The target is a ketosteroid isomerase-like protein from Pseudomonadota.

Target sequence: MSKPGQPFAEIASAPASGDDAAATRRGAMDPTHEHLRRVADALIAATNAFAVEQVLGFFAHDAVIDDPSTGHRFDGHAGIRRYVEQYFVGYQTVTRFLSMQRTGPQRARVRVDFTGDFGHEIGNLDITVNAQGLIARLDADLE

Starting minibinder sequence: SVREPVLHAIEMFKRSVRRNHPNATEAEITAMYDDFYDKLTGNLTGFIKRTLGLSDEEEQAVRDEIKQTLDDAKDETIQDLL

Backbone model:
């Protein structure tokens, strides 16, 4: 059941591009989409630099990371610091962006390649941002 | 405690081997585990020492606990991947 592509990622047919819906799609410069991608890129760069304070700056103070592989939920900046320090710094995890798909109005699923002391894995980071553009929730999962 | 992140890392290791080396021999899995063992022991010990400001004696105790956990899990981990 594969979709051939991005139905509205295709350049809008000319007339639809001129309408209200096209204005929304012409915002392929959609600020939220572009922001989600920038956040993903910046988060990856910061974790690859093991820059824990920089990583925290992308998260709302009451944000949550949920990674079922750990058996824990990581609440607030204190929890998120523990998560990044243990599972990124502690394993020397290096992350490479593979792709991003929007999964909701303020949410994207980012497919990533993790390499660390454990070896190599493909995972997904589901990133939800709040109205201020900070990460309110990150759900991590391995494929 | 250091046991929890070590056990989690072992689960990550098993997932990585299953994904990337589904036909690995016992010898190949053992070599990968030994490499993982050395890297994790060094990196996790170093991280904990820096984070908690450990003395040399405390650092050695952490290193020994990580090694013990990895030693204890080795045979079962390799068996699970065969």
């Amino acid at each position: 059941m594969s979709k051939p592509g991005q139905p509205f990622a295709e350049i809008a047919s000319a007339p639809a591009s001129g309408d209200d819906a096209a204005a929304t799609r012409r915002g392929a410069m959609d600020p939220t989409h572009e922001h989600l991608r920038r956040v993903a890129d910046a988060l990856i760069a910061a974790t690859n630099a093991f820059a824990v304070e920089q990583v925290l700056g992308f998260f709302a103070h009451d944000a949550v990371i949920d990674d079922p592989s750990t058996g824990h939920r990581f609440d607030g900046h204190a929890g998120i610091r523990r998560y990044v320090e243990q599972y990124f710094v502690g394993y020397q995890t290096v992350t490479r962006f593979l792709s991003m798909q929007r999964t909701g109005p303020q949410r994207a699923r980012v497919r990533v390649d993790f390499t660390g002391d454990f070896g190599h894995e493909i995972g997904n980071l589901d990133i939800t941002v709040n109205a201020q553009g900070l990460i309110a929730r990150l759900d991590a999962d391995l494929e | 405690s250091v046991r929890e992140p070590v056990l989690h890392a072992i689960e990550m290791f098993k997932r990585s081997v299953r994904r990337n080396h589904p036909n690995a021999t016992e010898a190949e899995i053992t070599a990968m585990y030994d490499d993982f063992y050395d890297k994790l022991t060094g990196n996790l010990t170093g991280f904990i020492k820096r984070t908690l400001g450990l003395s040399d004696e405390e650092e050695q105790a952490v290193r020994d606990e990580i090694k013990q956990t990895l030693d204890d899990a080795k045979d079962e981990t390799i068996q699970d991947l065969l």

All structures and changes in binding described here are computational predictions, and none has been confirmed by measurement.

The first step, K39N, lowers the predicted affinity, so the starting sequence remains the working design. Lys39, in the binder's second helix, rests against target Asp117, and asparagine keeps that contact. The loss may reflect the removal of a positive charge beside an acidic residue.

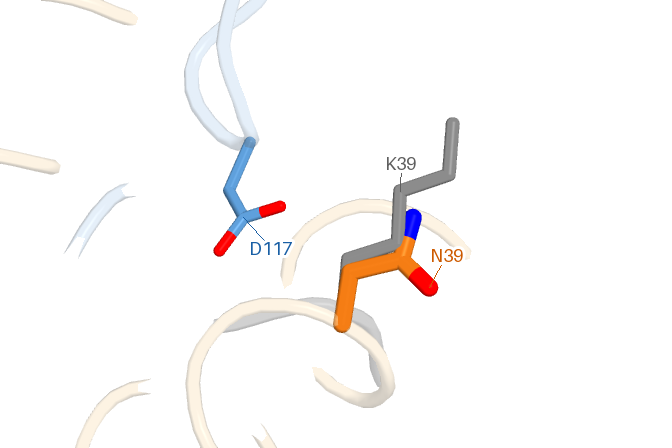
K39N beside target Asp117, with the old side chain in gray, the new one in orange and the target in blue. In every panel, a dashed line is a polar contact in that particular model; some don't hold up in repeat predictions, and the text doesn't count them.

If R15W were made, binding would probably be severely compromised. Arg15, in the binder's first helix, lies against target Leu142, whereas the variant cannot be placed reliably on the target. A rigid indole may not fit where a flexible, charged chain does.

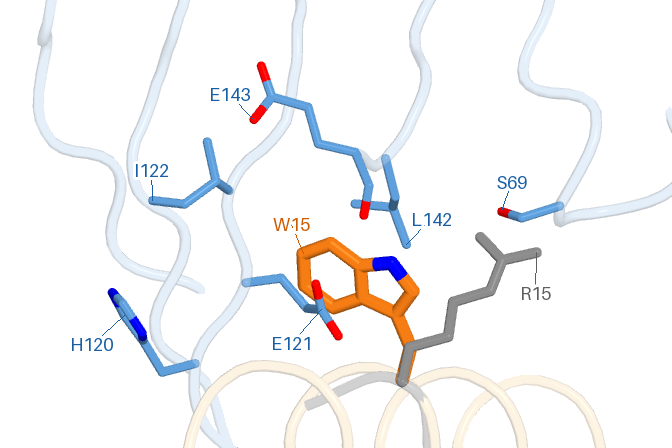
R15W laid onto the earlier pose, near target Glu121, Leu142 and Glu143.

With H8S, predicted binding is essentially unaffected, and histidine stays. In the first helix, binder His8 hydrogen-bonds to target Ser69 and Tyr91 and also contacts Thr70 and Tyr87; serine only grazes the two tyrosines. Binder Met12 meanwhile trades target Leu142 for Tyr91. The contacts do not explain why losing so much costs so little.

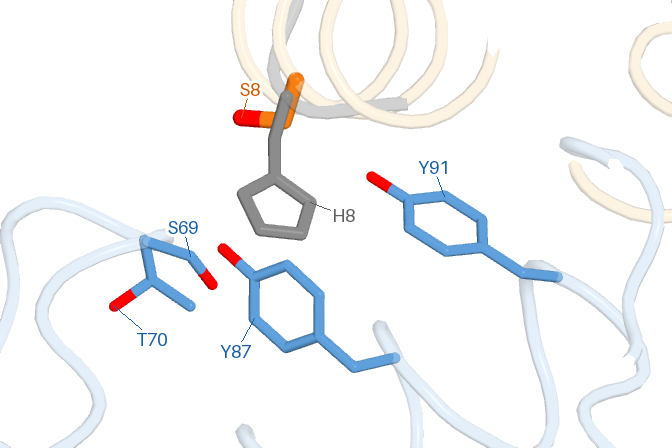
H8S with target Ser69, Thr70, Tyr87 and Tyr91.

The modelled affinity conferred by S16L trails that of the working design by a wide margin. Binder Ser16, in the first helix, sits against target Gly119 and His120 and forms hydrogen bonds with Glu121 and the His120 backbone. Leucine yields no dependable complex, suggesting that this close approach needs a small polar residue.

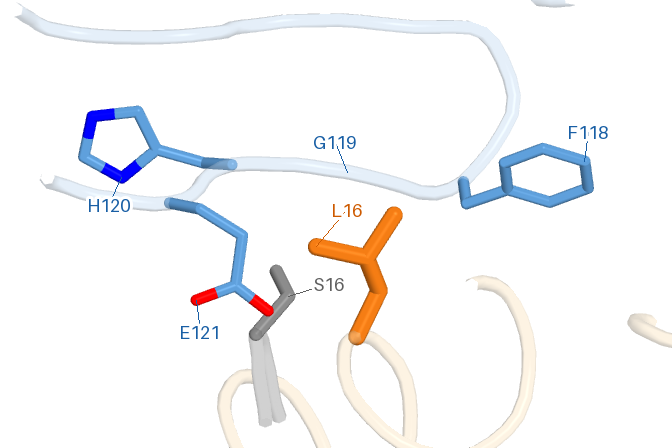
S16L with target Phe118, Gly119, His120 and Glu121.

For E4Y, the prediction is unfavorable. Glu4, early in the binder's first helix, leans on target His72 and hydrogen-bonds to it, while tyrosine hardly reaches it. A carboxylate appears to be the better partner for this imidazole.

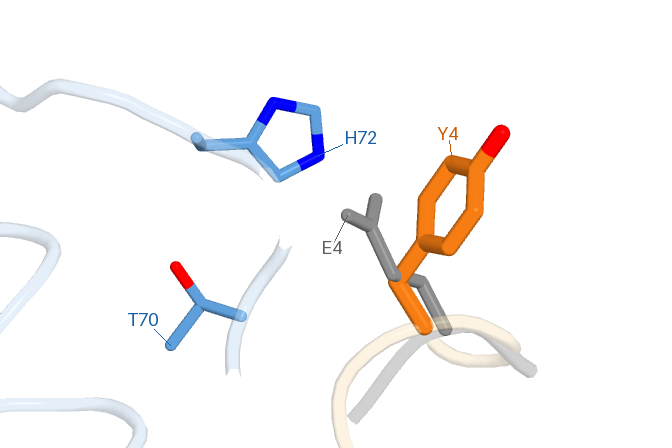
E4Y with target Thr70 and His72.

The P5L variant is predicted to bind better and becomes the working design. Binder Pro5 offers only a backbone hydrogen bond to target Tyr91. Leucine preserves it and reaches from the first helix to Gln86 and Tyr87 on a target helix. The gain plausibly comes from burying more nonpolar surface without giving up the existing bond.

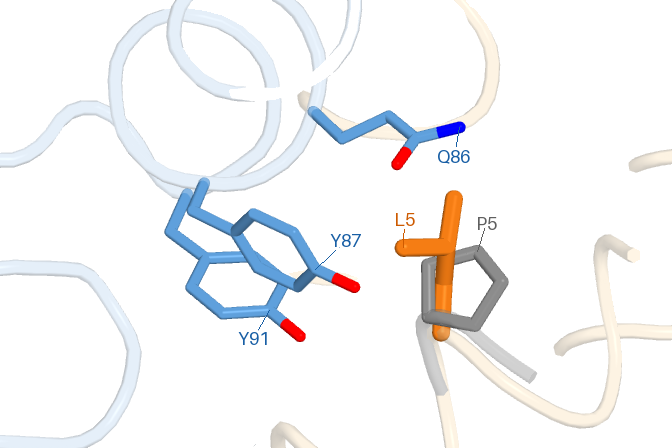
P5L with target Gln86, Tyr87 and Tyr91.

Added to this design, K67E leaves predicted affinity about unchanged and is not kept. Neither lysine nor glutamate at this site in the binder's third helix makes lasting contact with the target, which may be why the charge reversal is tolerated. A new contact between binder Leu44 and target Tyr91 brings no evident benefit.

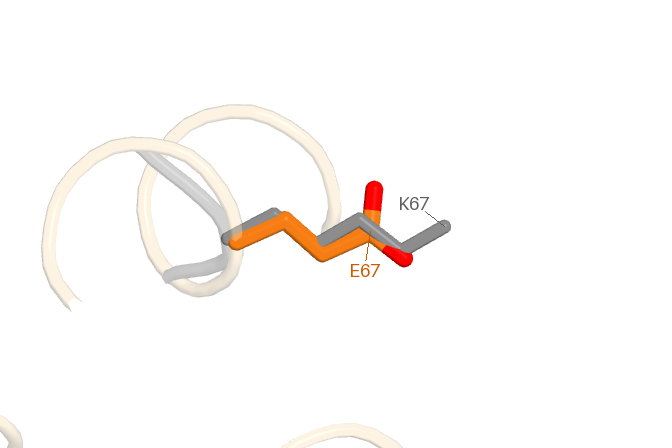
K67E, with no target residue near enough to be drawn.

F13D would be expected to compromise binding severely. Phe13, in the binder's first helix, meets target Phe118, and with aspartate no convincing bound arrangement emerges. The likely cause is the exchange of an aromatic contact for a charge that is costly to bury.

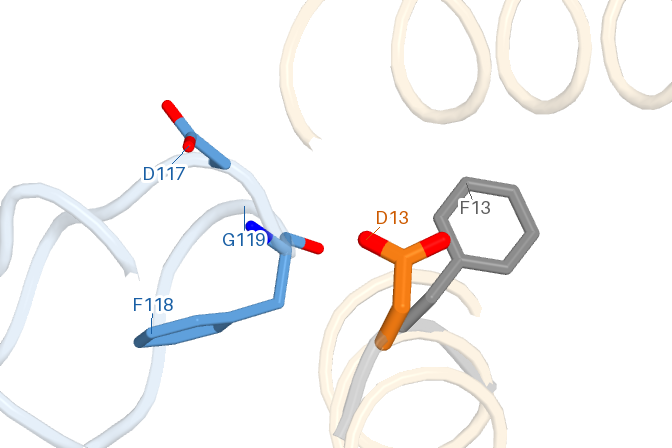
F13D laid onto the earlier pose, with target Asp117, Phe118 and Gly119.

The predicted result of F47M is improved binding, and it joins P5L in the working design. From the binder's second helix, both side chains touch target Glu85, Gln86, Val89 and Gly90, while binder Asn43 loses its packing against target Asp117. These contacts do not account for the gain, although flexible methionine may follow the helical surface more comfortably than a rigid ring.

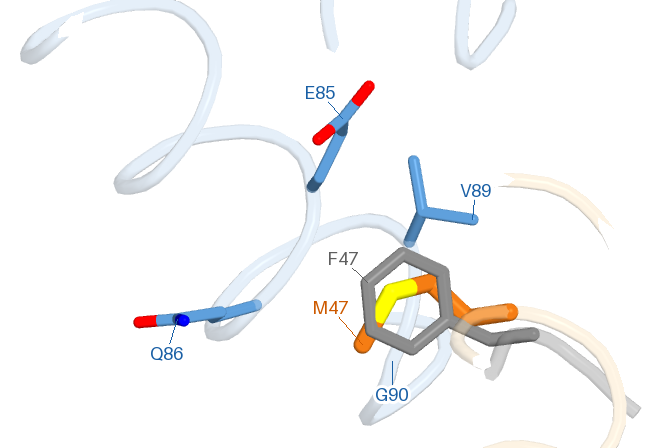
F47M with target Glu85, Gln86, Val89 and Gly90.

The computed affinity with F36M roughly equals that of the working design, which keeps its phenylalanine. Either residue at this second-helix position covers target Asp117 and Phe118, and in the variant binder Leu40 also reaches that aspartate. Nonpolar bulk seems sufficient here, with or without a ring.

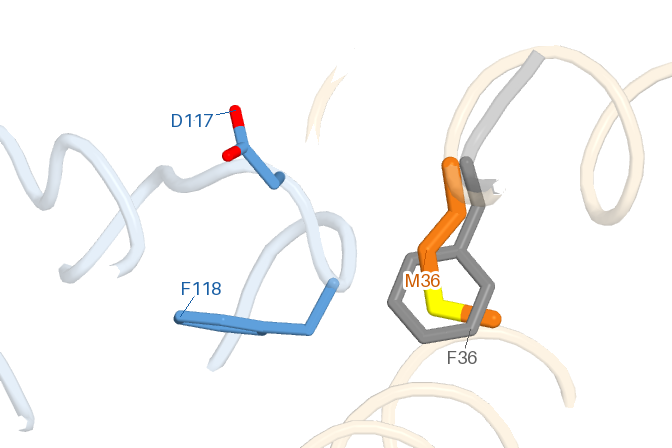
F36M with target Asp117 and Phe118.

For K39H, the computed verdict is strongly unfavorable. Unlike binder Lys39, which lies along target Asp117, histidine holds no persistent contact, and the binder shifts. Its first helix suffers too: Arg15 loses a salt bridge to target Glu121, while Ser16 loses packing and Asn20 a hydrogen bond with target His120. Together with K39N, this suggests that the length and charge of lysine help to position the binder.

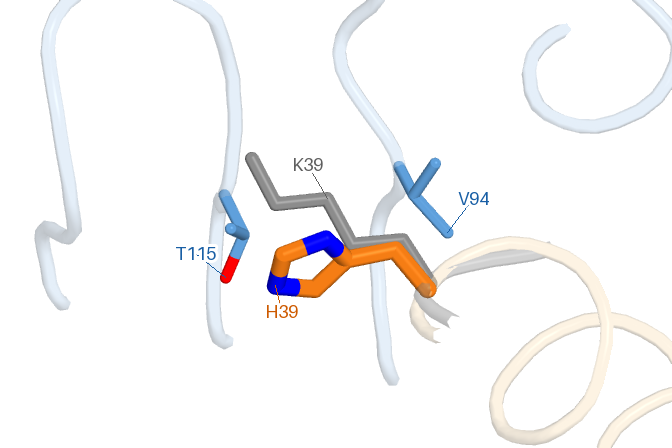
K39H with the old binder laid onto the new pose, near target Val94 and Thr115.

The S16L variant, now built on P5L+F47M, is again predicted to bind far worse. This time leucine settles against target Phe118, Gly119 and His120, but without the hydrogen bonds of serine. Binder Phe13 parts from target Phe118, binder Arg19 parts from target Ile122, and binder Asn20 loses a hydrogen bond to target His120. The larger side chain appears to wedge its neighbors away.

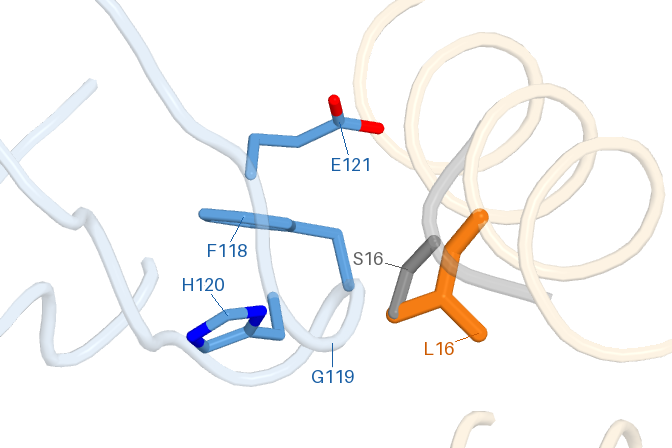
S16L shown with target residues Phe118 through Glu121.

T51I keeps the modelled affinity about where it is and is not carried forward. Thr51, in the binder's second helix, only brushes target Glu85, and isoleucine makes fuller contact. Extra hydrocarbon against a charged residue presumably offers little.

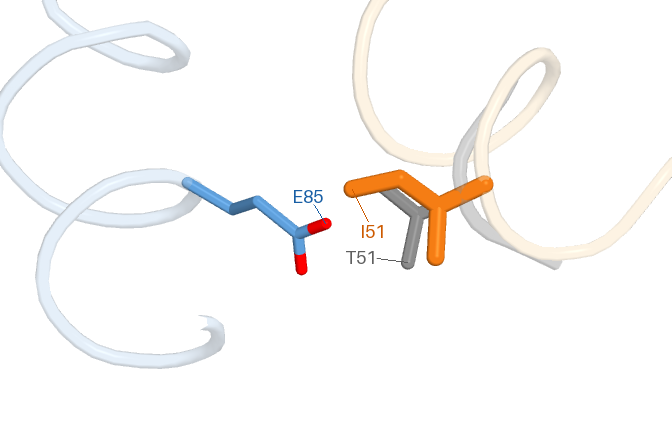
T51I with target Glu85.

If N43D were introduced, binding would be expected to fall sharply. Binder Asn43, in the second helix, contacts target Gln92 and hydrogen-bonds to target Asp117; the variant finds no reliable placement. Aspartate has nearly the same shape, so the probable cause is the replacement of a hydrogen-bond donor by a charge that repels Asp117.

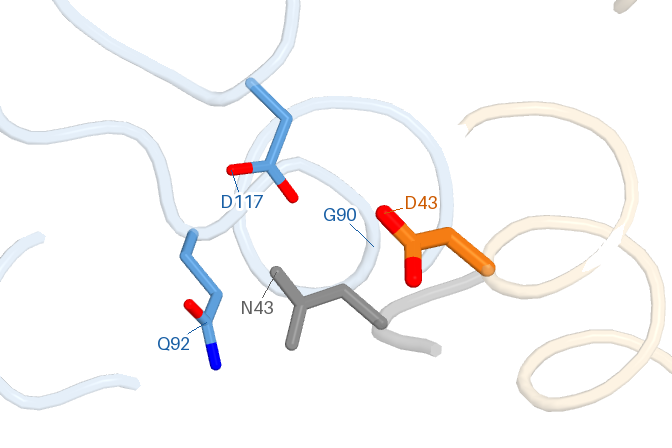
N43D with target Gly90, Gln92 and Asp117.

With M12L, computed binding is largely unaffected, and methionine stays. In the first helix, binder Met12 spans target Phe118 and Leu142, whereas leucine spans Phe118 and Tyr91. Binder His8 gains a hydrogen bond to the backbone of target Ser69, and binder Asn20 loses one to target His120. These exchanges may simply cancel.

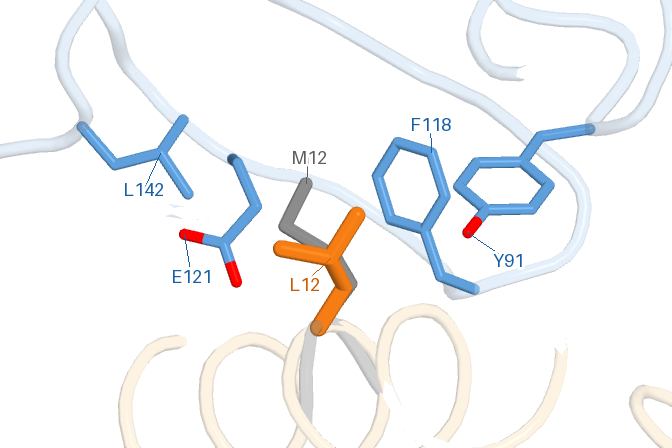
M12L with target Tyr91, Phe118, Glu121 and Leu142.

The predicted affinity conferred by N20Y about matches that of the working design, so it is not adopted. Binder Asn20, in the first helix, hydrogen-bonds to the backbone and side chain of target His120. Tyrosine instead lies against that histidine, and binder Arg19 loses its salt bridge to target Glu121. Contact with the ring may compensate for the lost polar interactions.

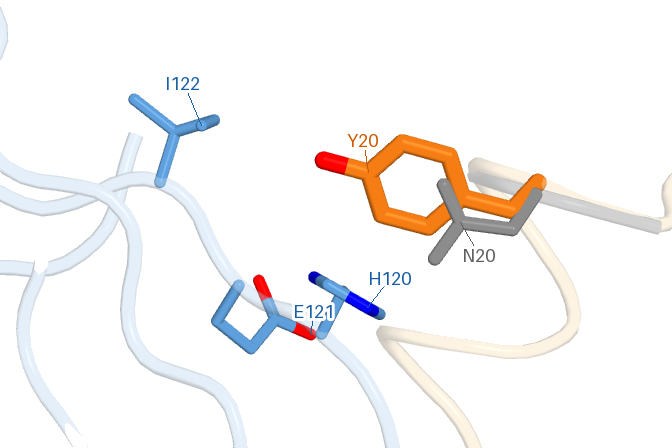
N20Y with target His120, Glu121 and Ile122.

For R19H, the prediction is neutral, and arginine is retained. Binder Arg19, also in the first helix, forms a salt bridge with target Glu121 and touches target Ile122, while histidine offers only a hydrogen bond to Glu121. New hydrogen bonds from binder His8 and Leu44 to the target backbone, at Ser69 and Gly90 respectively, may make up the difference.

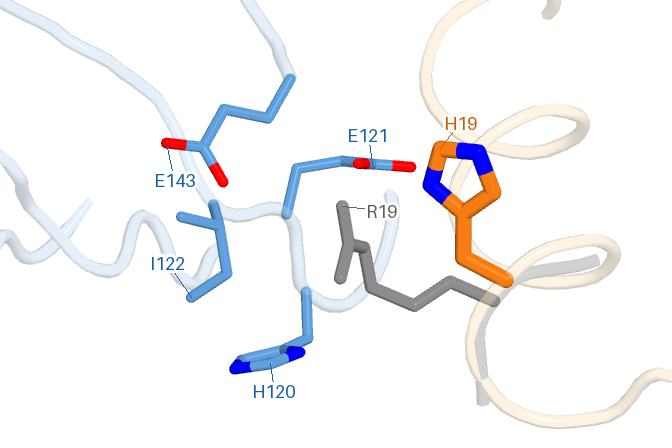
R19H with target His120, Glu121, Ile122 and Glu143.

The best design overall is P5L+F47M, which has a confidently modelled interface and is predicted to bind far better than the starting minibinder.

Final sequence: SVRELVLHAIEMFKRSVRRNHPNATEAEITAMYDDFYDKLTGNLTGMIKRTLGLSDEEEQAVRDEIKQTLDDAKDETIQDLL

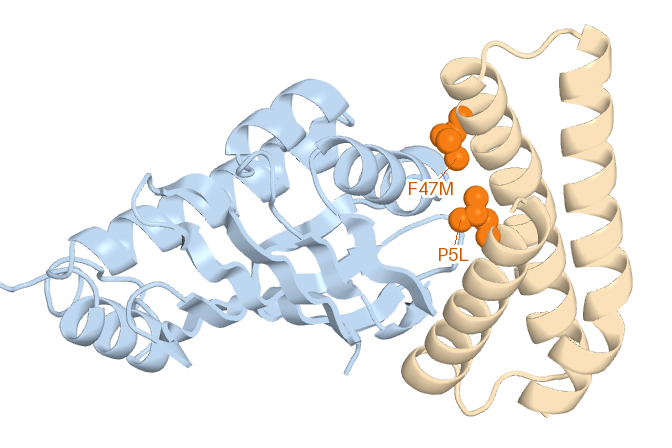
The whole final complex, with the target in pale blue, the binder in pale orange and the P5L+F47M side chains as orange spheres.

Against this target, the predictions favor two binder helices that combine nonpolar contacts with well-placed polar groups. Both gains arise along the target helix bearing Gln86 and Tyr87, with leucine at binder position 5 and methionine at 47. Around target Phe118, the models favor keeping binder Phe13, and accept methionine or leucine at 12 and phenylalanine or methionine at 36. The preferred polar residues on the binder are Glu4 facing target His72, a small Ser16 against the target backbone at His120, and Lys39 and Asn43 beside target Asp117, together with a flexible Arg15 near target Glu121 and Leu142.

Binder positions 8, 19, 20, 51 and 67 each tolerate the one substitution tried, without predicted benefit. The predictions argue against aspartate at 13 or 43, leucine at 16, tryptophan at 15, tyrosine at 4, and asparagine or histidine at 39. More broadly, they favor keeping negative charge away from target Asp117 and Phe118, and leaving room where the binder's first helix passes close to target Gly119 and His120.